# Editing a helical minibinder against GlcG

A phenylalanine sits between a tyrosine and a pair of arginines in the Glc operon protein GlcG from Comamonadaceae, putting an oily ring right beside positive charge. This protein is our target.

Target sequence: MTKREPGLRLTSNQAQQLVQNAIAAGLGEGLAVSAAVVDSSGHLLAFGRADEAFLGSIDASMAKARTAVYFRRDTGAMQRALEQGKTAYLALTGALPLEGGVPLHAGDSVVGGLGISGASSMQDGTLARAAASFMSGLGEHGA

The binder is a 71-residue design with three helices, and it begins with no reliable placement on GlcG.

Starting sequence: MSEFEKAVKEYREIYEELEKSYDEEKRDEIFLVIRRIIALANESGDKKDQKLANKLFDELIDMLDEILKEN

The predicted pose of the binder on its target:
């Protein structure tokens, strides 16, 4: 019985870089978003807000990040399940089952969550999935 | 007993209670417990624990969905 591979924890620096990448990607498309990254327990590691992102995007980005970790899934999948009649998702205290939240993986393990809010649900989700793809480039060290 | 095993035991006790008699306070309680189970599995990286955490979550959602749809 062994400990998992090194690098299974998301560092503060990795989280900050993910947030910066997400906001920059949004601005490159003319979108002003807030982005939040949480650890595997749902606690905030990094947050950023584009200057023009509306106030409601702040809490929503954090809630989407936590929801993705708490339920180990893209929050767009939760939104689609709601649309298909799985209304139990509405009873989940503290969950925001709206697109824009994605789990962050190191290998097979969920090491955190990323949440984006401030544009349409589809745009938030697209930005979140794109930003999460940088995890493969960020996972090796704390230098 | 590991913290993960303790949390799973707590989850199963509340799950049985909730299945017999729906109670919003117990629903909120089991949501906190399942979140802790998932967090422990994520932190350990143990694939068996992660698989169990996913199964327990899916079972909980299905049970709640069944209860709530009977309205």
């Amino acid at each position: 019985m062994t400990k998992r591979e090194p690098g299974l924890r998301l560092t503060s620096n990795q989280a900050q870089q993910l947030v910066q990448n997400a906001i920059a990607a949004g601005l490159g498309e003319g979108l002003a978003v807030s982005a939040a990254v949480v650890d595997s327990s749902g606690h905030l590691l990094a947050f950023g807000r584009a200057d023009e992102a509306f106030l409601g995007s702040i809490d929503a980005s954090m809630a989407k990040a936590r929801t993705a970790v708490y339920f180990r899934r893209d929050t767009g999948a939760m939104q689609r399940a709601l649309e298909q009649g799985k209304t139990a998702y509405l009873a989940l205290t503290g969950a925001l089952p709206l697109e824009g939240g994605v789990p962050l993986h190191a290998g097979d393990s969920v090491v955190g969550g990323l949440g984006i809010s401030g544009a349409s649900s589809m745009q938030d989700g697209t930005l979140a999935r794109a930003a999460a793809s940088f995890m493969s480039g960020l996972g090796e060290h704390g230098a | 007993m590991s913290e993960f095993e303790k949390a799973v035991k707590e989850y199963r006790e509340i799950y049985e209670e909730l299945e017999k008699s729906y109670d919003e306070e117990k629903r909120d309680e089991i949501f906190l417990v399942i979140r802790r189970i998932i967090a422990l599995a994520n932190e350990s990286g143990d694939k068996k624990d992660q698989k169990l955490a996913n199964k327990l979550f899916d079972e909980l959602i299905d049970m709640l969905d069944e209860i709530l749809k009977e309205n």

All structures and binding changes here come from computation, and it would take experiments to confirm them. Each mutant is built from and compared with the best design so far, called the parent. Edits always refer to the binder.

## G45Q/D65N

What happens when loop residue Gly45 becomes glutamine and Asp65 in helix 3 becomes asparagine?

Prediction: The modelled interaction gets weaker. The edits remove a flexible glycine and a negative charge, but neither design docks reliably, so contacts cannot explain the difference.

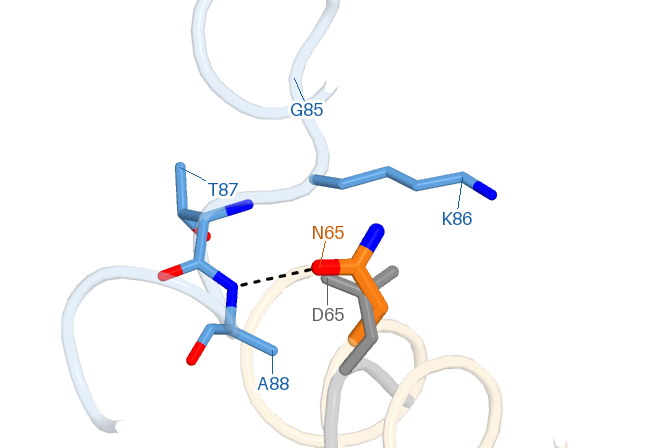
D65N near target Gly85, Lys86, Thr87 and Ala88, with the old side chain gray, the new one orange and target residues blue. Only one of the repeated predictions is pictured each time, with dashes for its possible hydrogen bonds; a bond that most other predictions lack is treated as absent in the text.

## F31V/R35L

How does helix 2 fare with valine for Phe31 and leucine for Arg35?

Prediction: The pair weakens the modelled interaction. An aromatic ring and a positive charge give way to smaller hydrocarbon side chains. Placement stays uncertain, and the two effects cannot be separated.

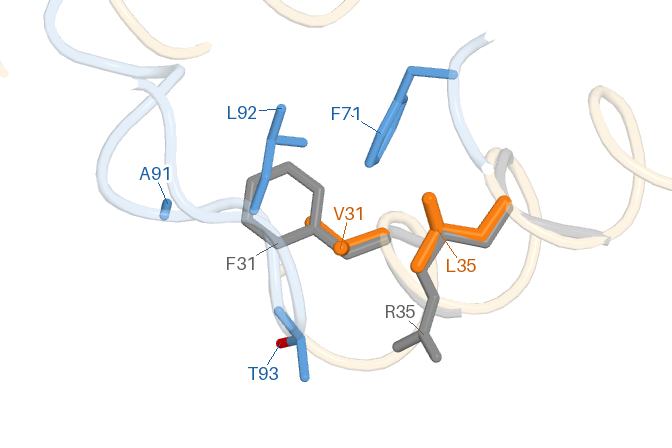
F31V/R35L near target Phe71, Ala91, Leu92 and Thr93, with the old binder overlaid on the new placement.

## E43H/F57W/D58T

What if Glu43 in helix 2 becomes histidine, while Phe57 and Asp58 in helix 3 become tryptophan and threonine?

Prediction: The modelled interaction is weaker. Shedding two acidic groups and enlarging a ring leaves the binder without a defined site.

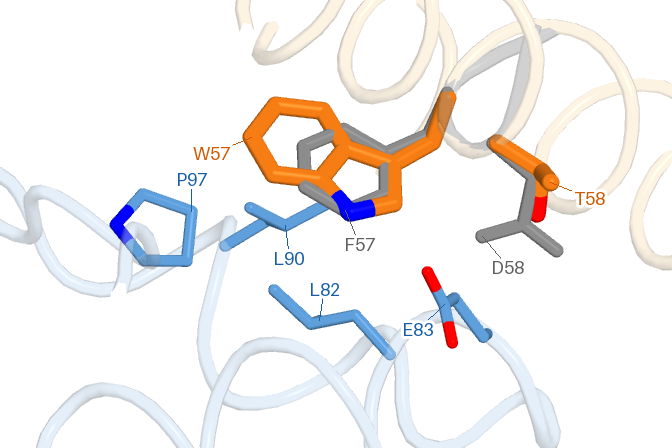
F57W/D58T near target Leu82, Glu83, Leu90 and Pro97, with the old binder overlaid on the new placement.

## D58W

What does tryptophan do in place of Asp58 alone?

Prediction: It weakens the modelled interaction. A large ring offers plenty of surface to bury, but no dependable interface appears around it.

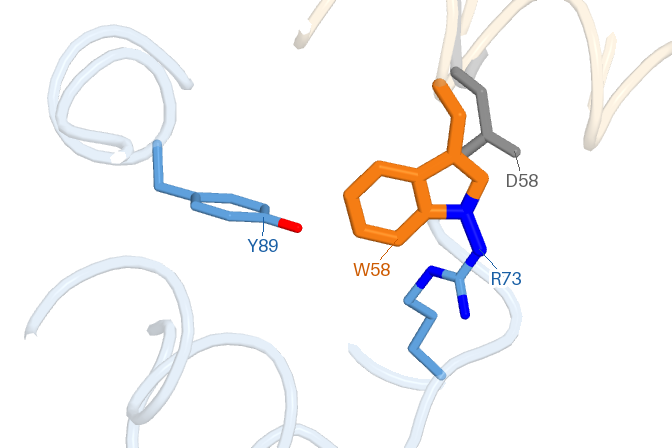
D58W beside target Arg73 and Tyr89.

## R27I/E43S/G45S

What comes of isoleucine at Arg27 and serine at Glu43 in helix 2, plus serine at loop residue Gly45?

Prediction: The modelled interaction is essentially unchanged. None of the new side chains touches the target consistently, and the starting design remains the parent.

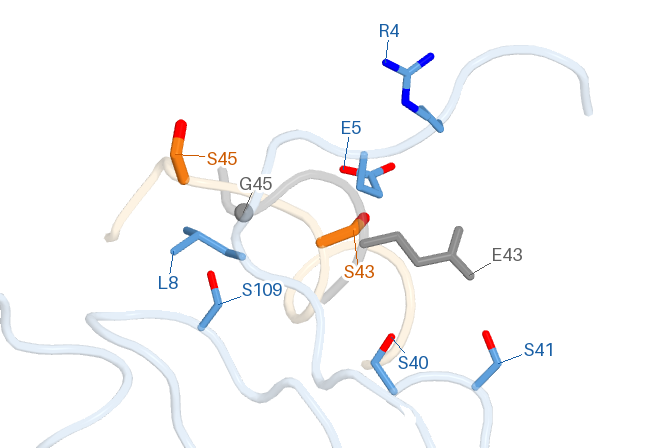
E43S/G45S with target Arg4, Glu5, Leu8, Ser40, Ser41 and Ser109.

## R27M/I61V/L64V

What if Arg27 becomes methionine, and Ile61 and Leu64 in helix 3 both become valine?

Prediction: A weaker modelled interaction results. The valines offer less hydrophobic surface and generally suit helices less well, though without a settled placement any explanation is tentative.

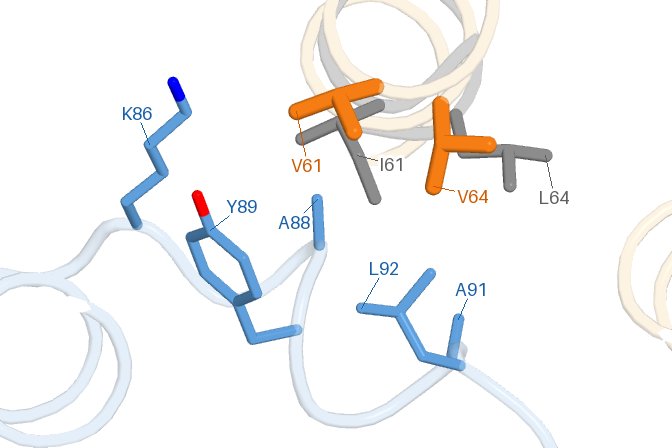
I61V/L64V with target Lys86, Ala88, Tyr89, Ala91 and Leu92.

## R27M/R35A

How does the binder respond when Arg27 and Arg35 become methionine and alanine?

Prediction: Its modelled interaction gets weaker. Helix 2 loses two positive charges, and docking remains too uncertain to show which matters.

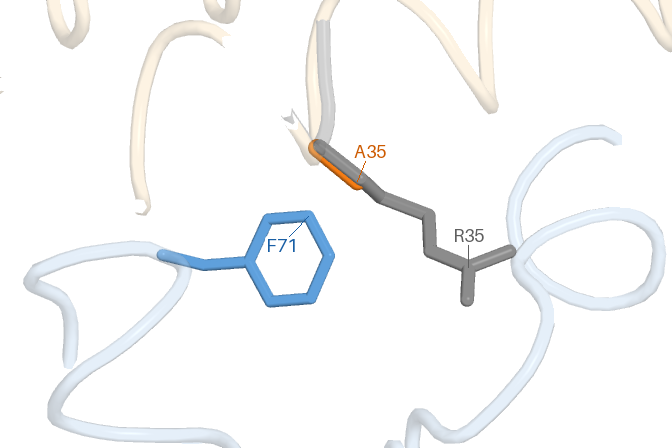
R35A beside target Phe71, with the old binder overlaid on the new placement.

## A39G/I61P

What about glycine for Ala39 in helix 2 and proline for Ile61 in helix 3?

Prediction: The modelled interaction weakens. There are no trustworthy contacts to compare, but glycine loosens helices and proline interrupts their backbone hydrogen bonds, so the fold may suffer.

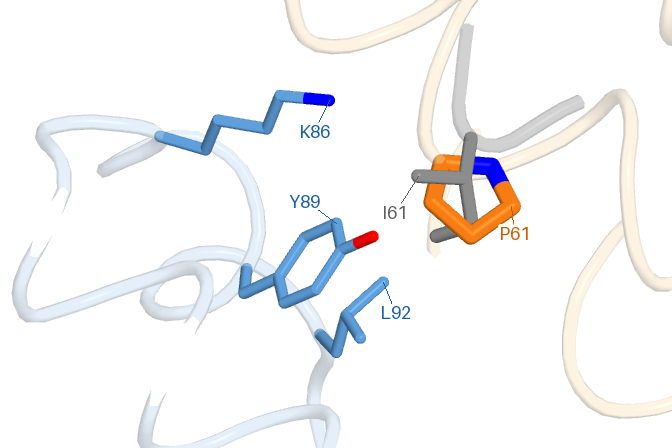
I61P with target Lys86, Tyr89 and Leu92.

## N42Y

What happens when Asn42, late in helix 2, becomes tyrosine?

Prediction: The modelled interaction gets stronger. The binder now takes a defined position, with Tyr42 resting against target Arg72. An aromatic ring offers a broad face to arginine's long chain and flat charged tip, which plausibly provides an anchor that the short asparagine cannot. N42Y is carried forward.

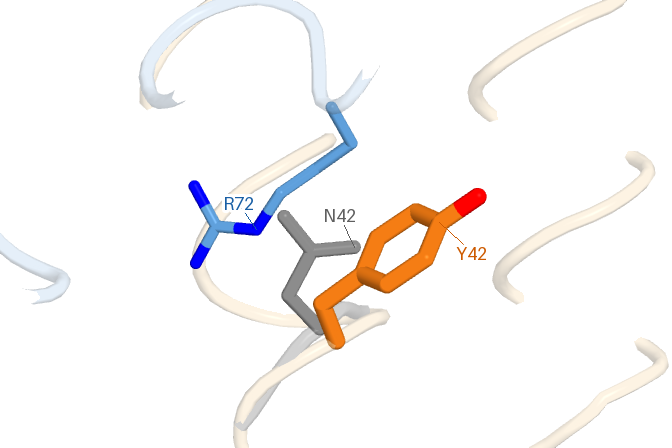
N42Y beside target Arg72, with the old binder overlaid on the new placement.

## I61V

What does trimming Ile61 to valine do in this new parent?

Prediction: The trim makes the modelled interaction weaker. Both side chains reach from helix 3 to target Tyr89, so the partner is unchanged. Valine has one carbon fewer and probably fills the space beside that ring less snugly.

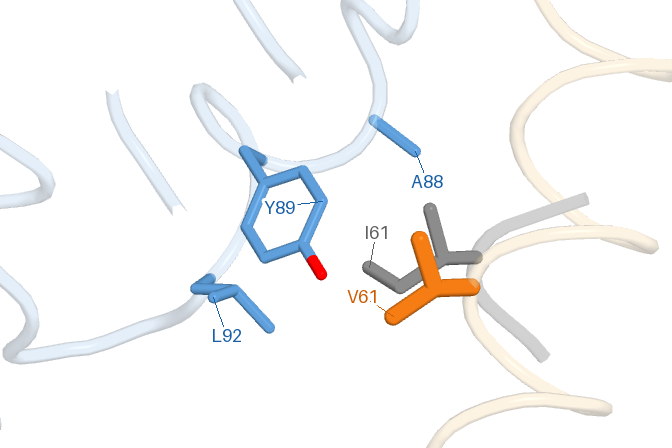
I61V with target Ala88, Tyr89 and Leu92.

## Y42N/D65N/N71Q

What if Tyr42 and Asp65 both become asparagine, and the binder's terminal Asn71 becomes glutamine?

Prediction: The modelled interaction gets weaker, and the defined placement disappears. In the parent, Tyr42 meets target Arg72, while Asp65 lies against target Lys86 and hydrogen-bonds to the Thr87 side chain and the backbone of Thr87 and Ala88. Binder Asn71 has no regular partner. Undoing N42Y is a likely cause, although the other edits may contribute.

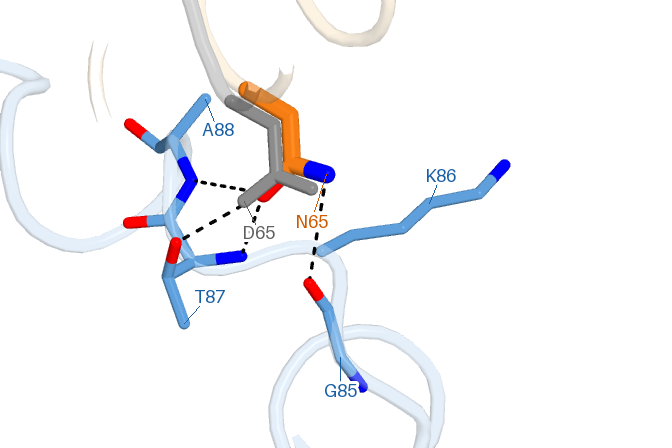
D65N with target Gly85, Lys86, Thr87 and Ala88.

## R35L

How does leucine compare with Arg35 in helix 2 when nothing else changes?

Prediction: The modelled interaction becomes much weaker. Arg35 lies across target Tyr70 and Phe71 and hydrogen-bonds to the tyrosine, whereas the mutant no longer docks reliably. Leucine is hydrophobic, but these rings seem to favor arginine's reach and flat, positively charged end.

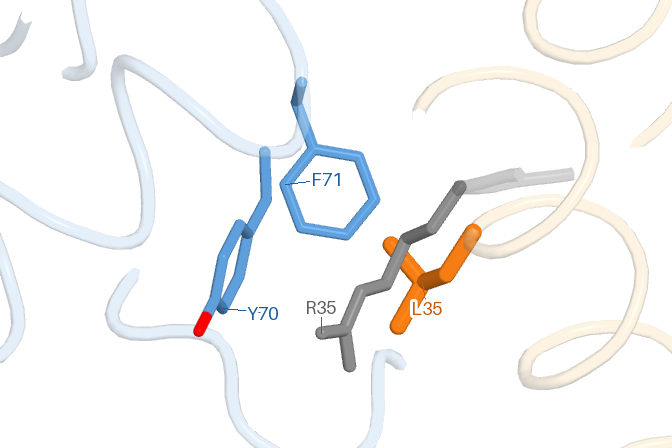
R35L beside target Tyr70 and Phe71.

## K20A/L60A/D65Q

What follows from alanine at Lys20 in helix 1, with alanine at Leu60 and glutamine at Asp65 in helix 3?

Prediction: Together they strengthen the modelled interaction. Like the aspartate, Gln65 touches target Lys86 and hydrogen-bonds to the backbone of Thr87 and Ala88. It adds a backbone bond to target Gly85 and packing against Ala88, though the bond to the Thr87 side chain is absent here. Elsewhere, binder Ile61 gains contact with target Leu92 and binder Leu64 with target Ala88, while binder Phe31 loses target Ala91.

Glutamine is longer than aspartate and can both donate and accept hydrogen bonds, which may suit this stretch of backbone. Binder positions 20 and 60 have no lasting target contact before or after, but indirect contributions remain possible. All three edits are kept.

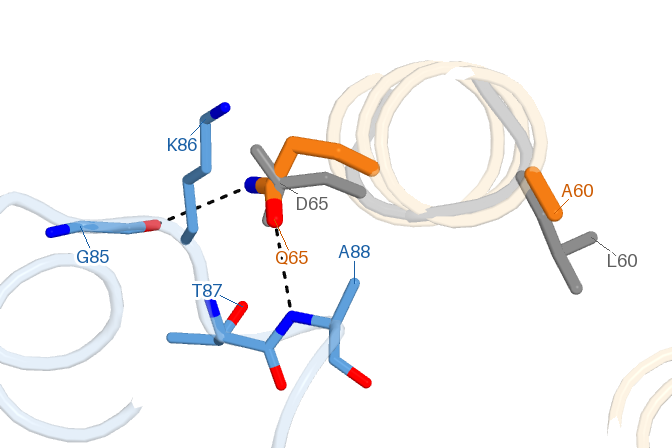
D65Q/L60A with target Gly85, Lys86, Thr87 and Ala88.

## F31V

What does valine do on its own in place of Phe31 in helix 2?

Prediction: The modelled interaction grows stronger. Valine touches target Leu92 just as phenylalanine does, and binder Leu64 loses its contact with target Ala88, so the contacts offer no obvious reason. Perhaps the compact side chain fits more easily against the leucine. F31V joins the parent, a reminder that an edit tested earlier in a pair can behave differently alone and in a new background.

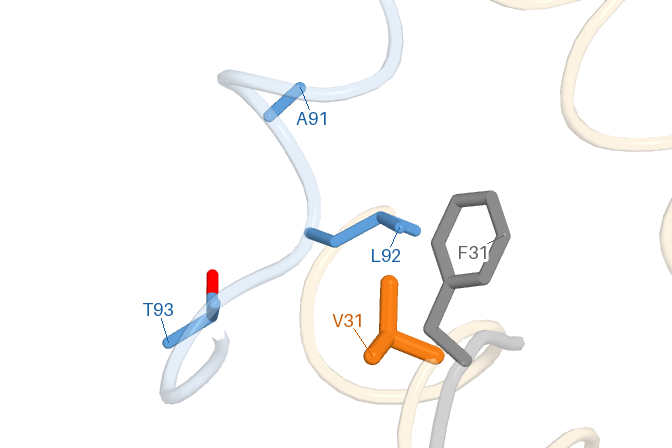
F31V with target Ala91, Leu92 and Thr93.

## D28V

What if Asp28, early in helix 2, becomes valine?

Prediction: A much weaker modelled interaction follows. Aspartate both touches target Thr93 and hydrogen-bonds to it. Valine keeps the touch but has no polar group to make the bond, suggesting that this position needs a hydrogen-bond acceptor.

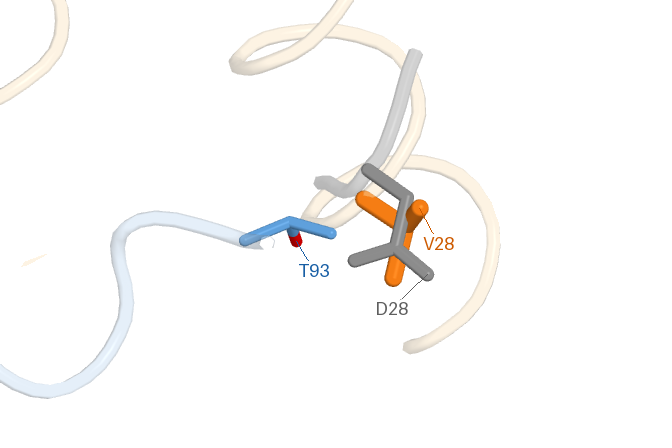
D28V beside target Thr93.

## D28V/K69A

How does the same valine fare alongside alanine for Lys69, near the end of helix 3?

Prediction: Again the modelled interaction is much weaker than the parent's. Val28 only grazes target Thr93, and the hydrogen bond is gone. Neither residue at binder position 69 engages the target consistently, so the lost bond remains the likeliest explanation.

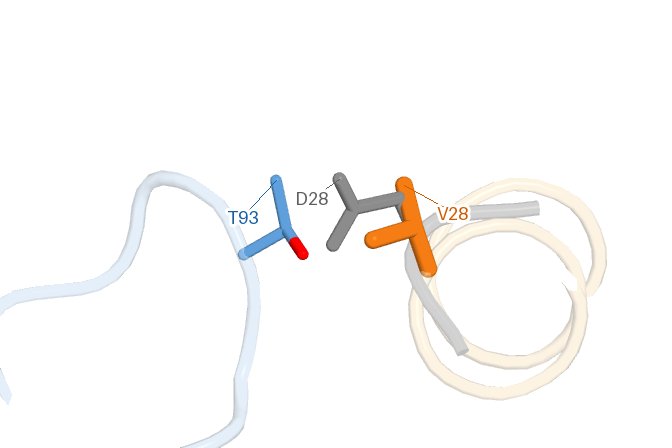
D28V in the double mutant, beside target Thr93.

## R27T/R35Y

What happens with threonine for Arg27 and tyrosine for Arg35 in helix 2?

Prediction: The modelled interaction weakens sharply. In the parent, Arg27 leans on target Ala91 and hydrogen-bonds to Thr93, while Arg35 covers target Tyr70 and Phe71. The mutant has no dependable placement. Threonine may be too short, and tyrosine lacks arginine's charge and flexibility, but their effects cannot be separated.

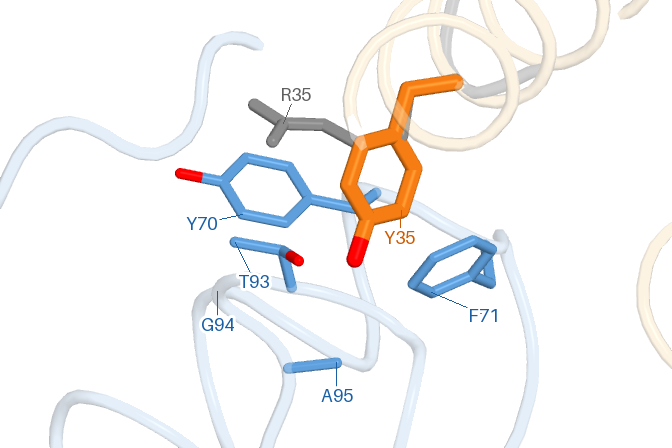
R35Y with target Tyr70, Phe71, Thr93, Gly94 and Ala95, with the mutant overlaid on the parent's placement.

## E16R/I67V

What comes of arginine for Glu16 in helix 1 and valine for Ile67 in helix 3?

Prediction: The modelled interaction gets stronger. Neither position keeps in contact with the target in either design, so the interface does not explain the gain. A change in overall charge or helix packing is possible. Both edits are kept.

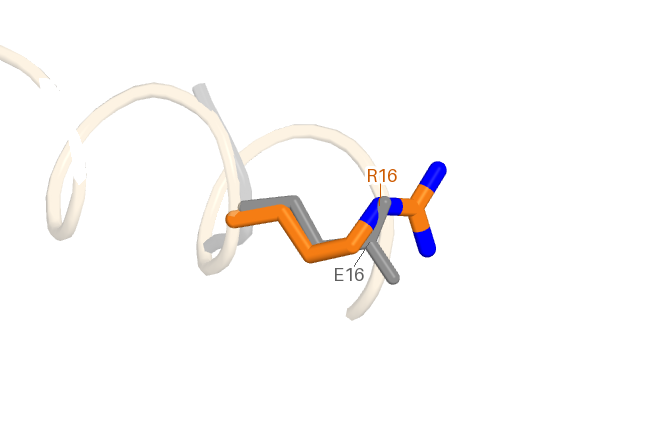
E16R, with no target residue close enough to be drawn.

## E16R/K20A/F31V/N42Y/L60A/D65Q/I67V

The best design overall carries these seven edits. Its modelled interaction is much stronger than the starting design's, and its interface is predicted with confidence.

Final sequence: MSEFEKAVKEYREIYRELEASYDEEKRDEIVLVIRRIIALAYESGDKKDQKLANKLFDEAIDMLQEVLKEN

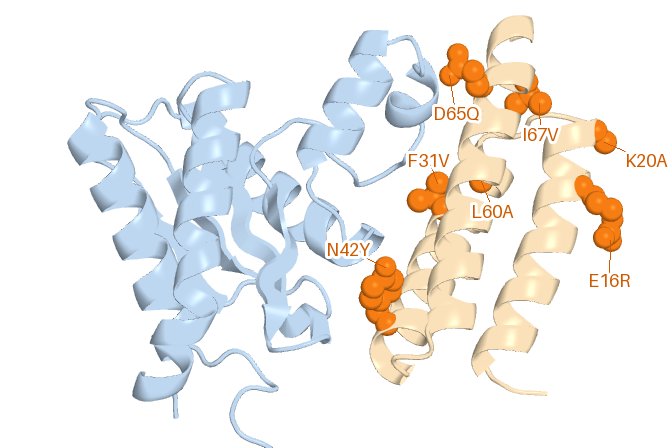
The whole final complex, with the target pale blue, the binder pale orange and side chains that differ from the start as orange spheres.

## What GlcG wants from a binder

The predictions favor a hydrophobic center on helices 2 and 3. Binder Phe57 meets target Phe71, Arg73, Tyr89 and Leu92, and binder Ile38 meets target Phe71 and Arg72, although neither position is tested alone. Isoleucine is preferred to valine at binder position 61, against target Ala88, Tyr89 and Leu92. At binder position 31, also against Leu92, valine is preferred to phenylalanine.

Around that center, they favor pairing arginines with aromatic rings in both directions: binder Tyr42 on target Arg72, and binder Arg35 on target Tyr70 and Phe71.

Polar side chains complete the modelled interface. Binder Asp28 and Arg27 hydrogen-bond to target Thr93. Binder Gln65 bonds to the target backbone at Gly85, Thr87 and Ala88, and in the final design to the Thr87 side chain too. Binder Asn54 hydrogen-bonds to target Arg73 and binder Asp62 forms a salt bridge with target Lys86, though no edit probes either.

The predictions argue most clearly against trading binder Asp28 or Arg35 for hydrophobic side chains. They also disfavor shortening Ile61 and, more tentatively, putting glycine and proline inside the contacting helices. Oily side chains are favored where they fit, provided they displace none of the charged residues that appear to hold the binder in place.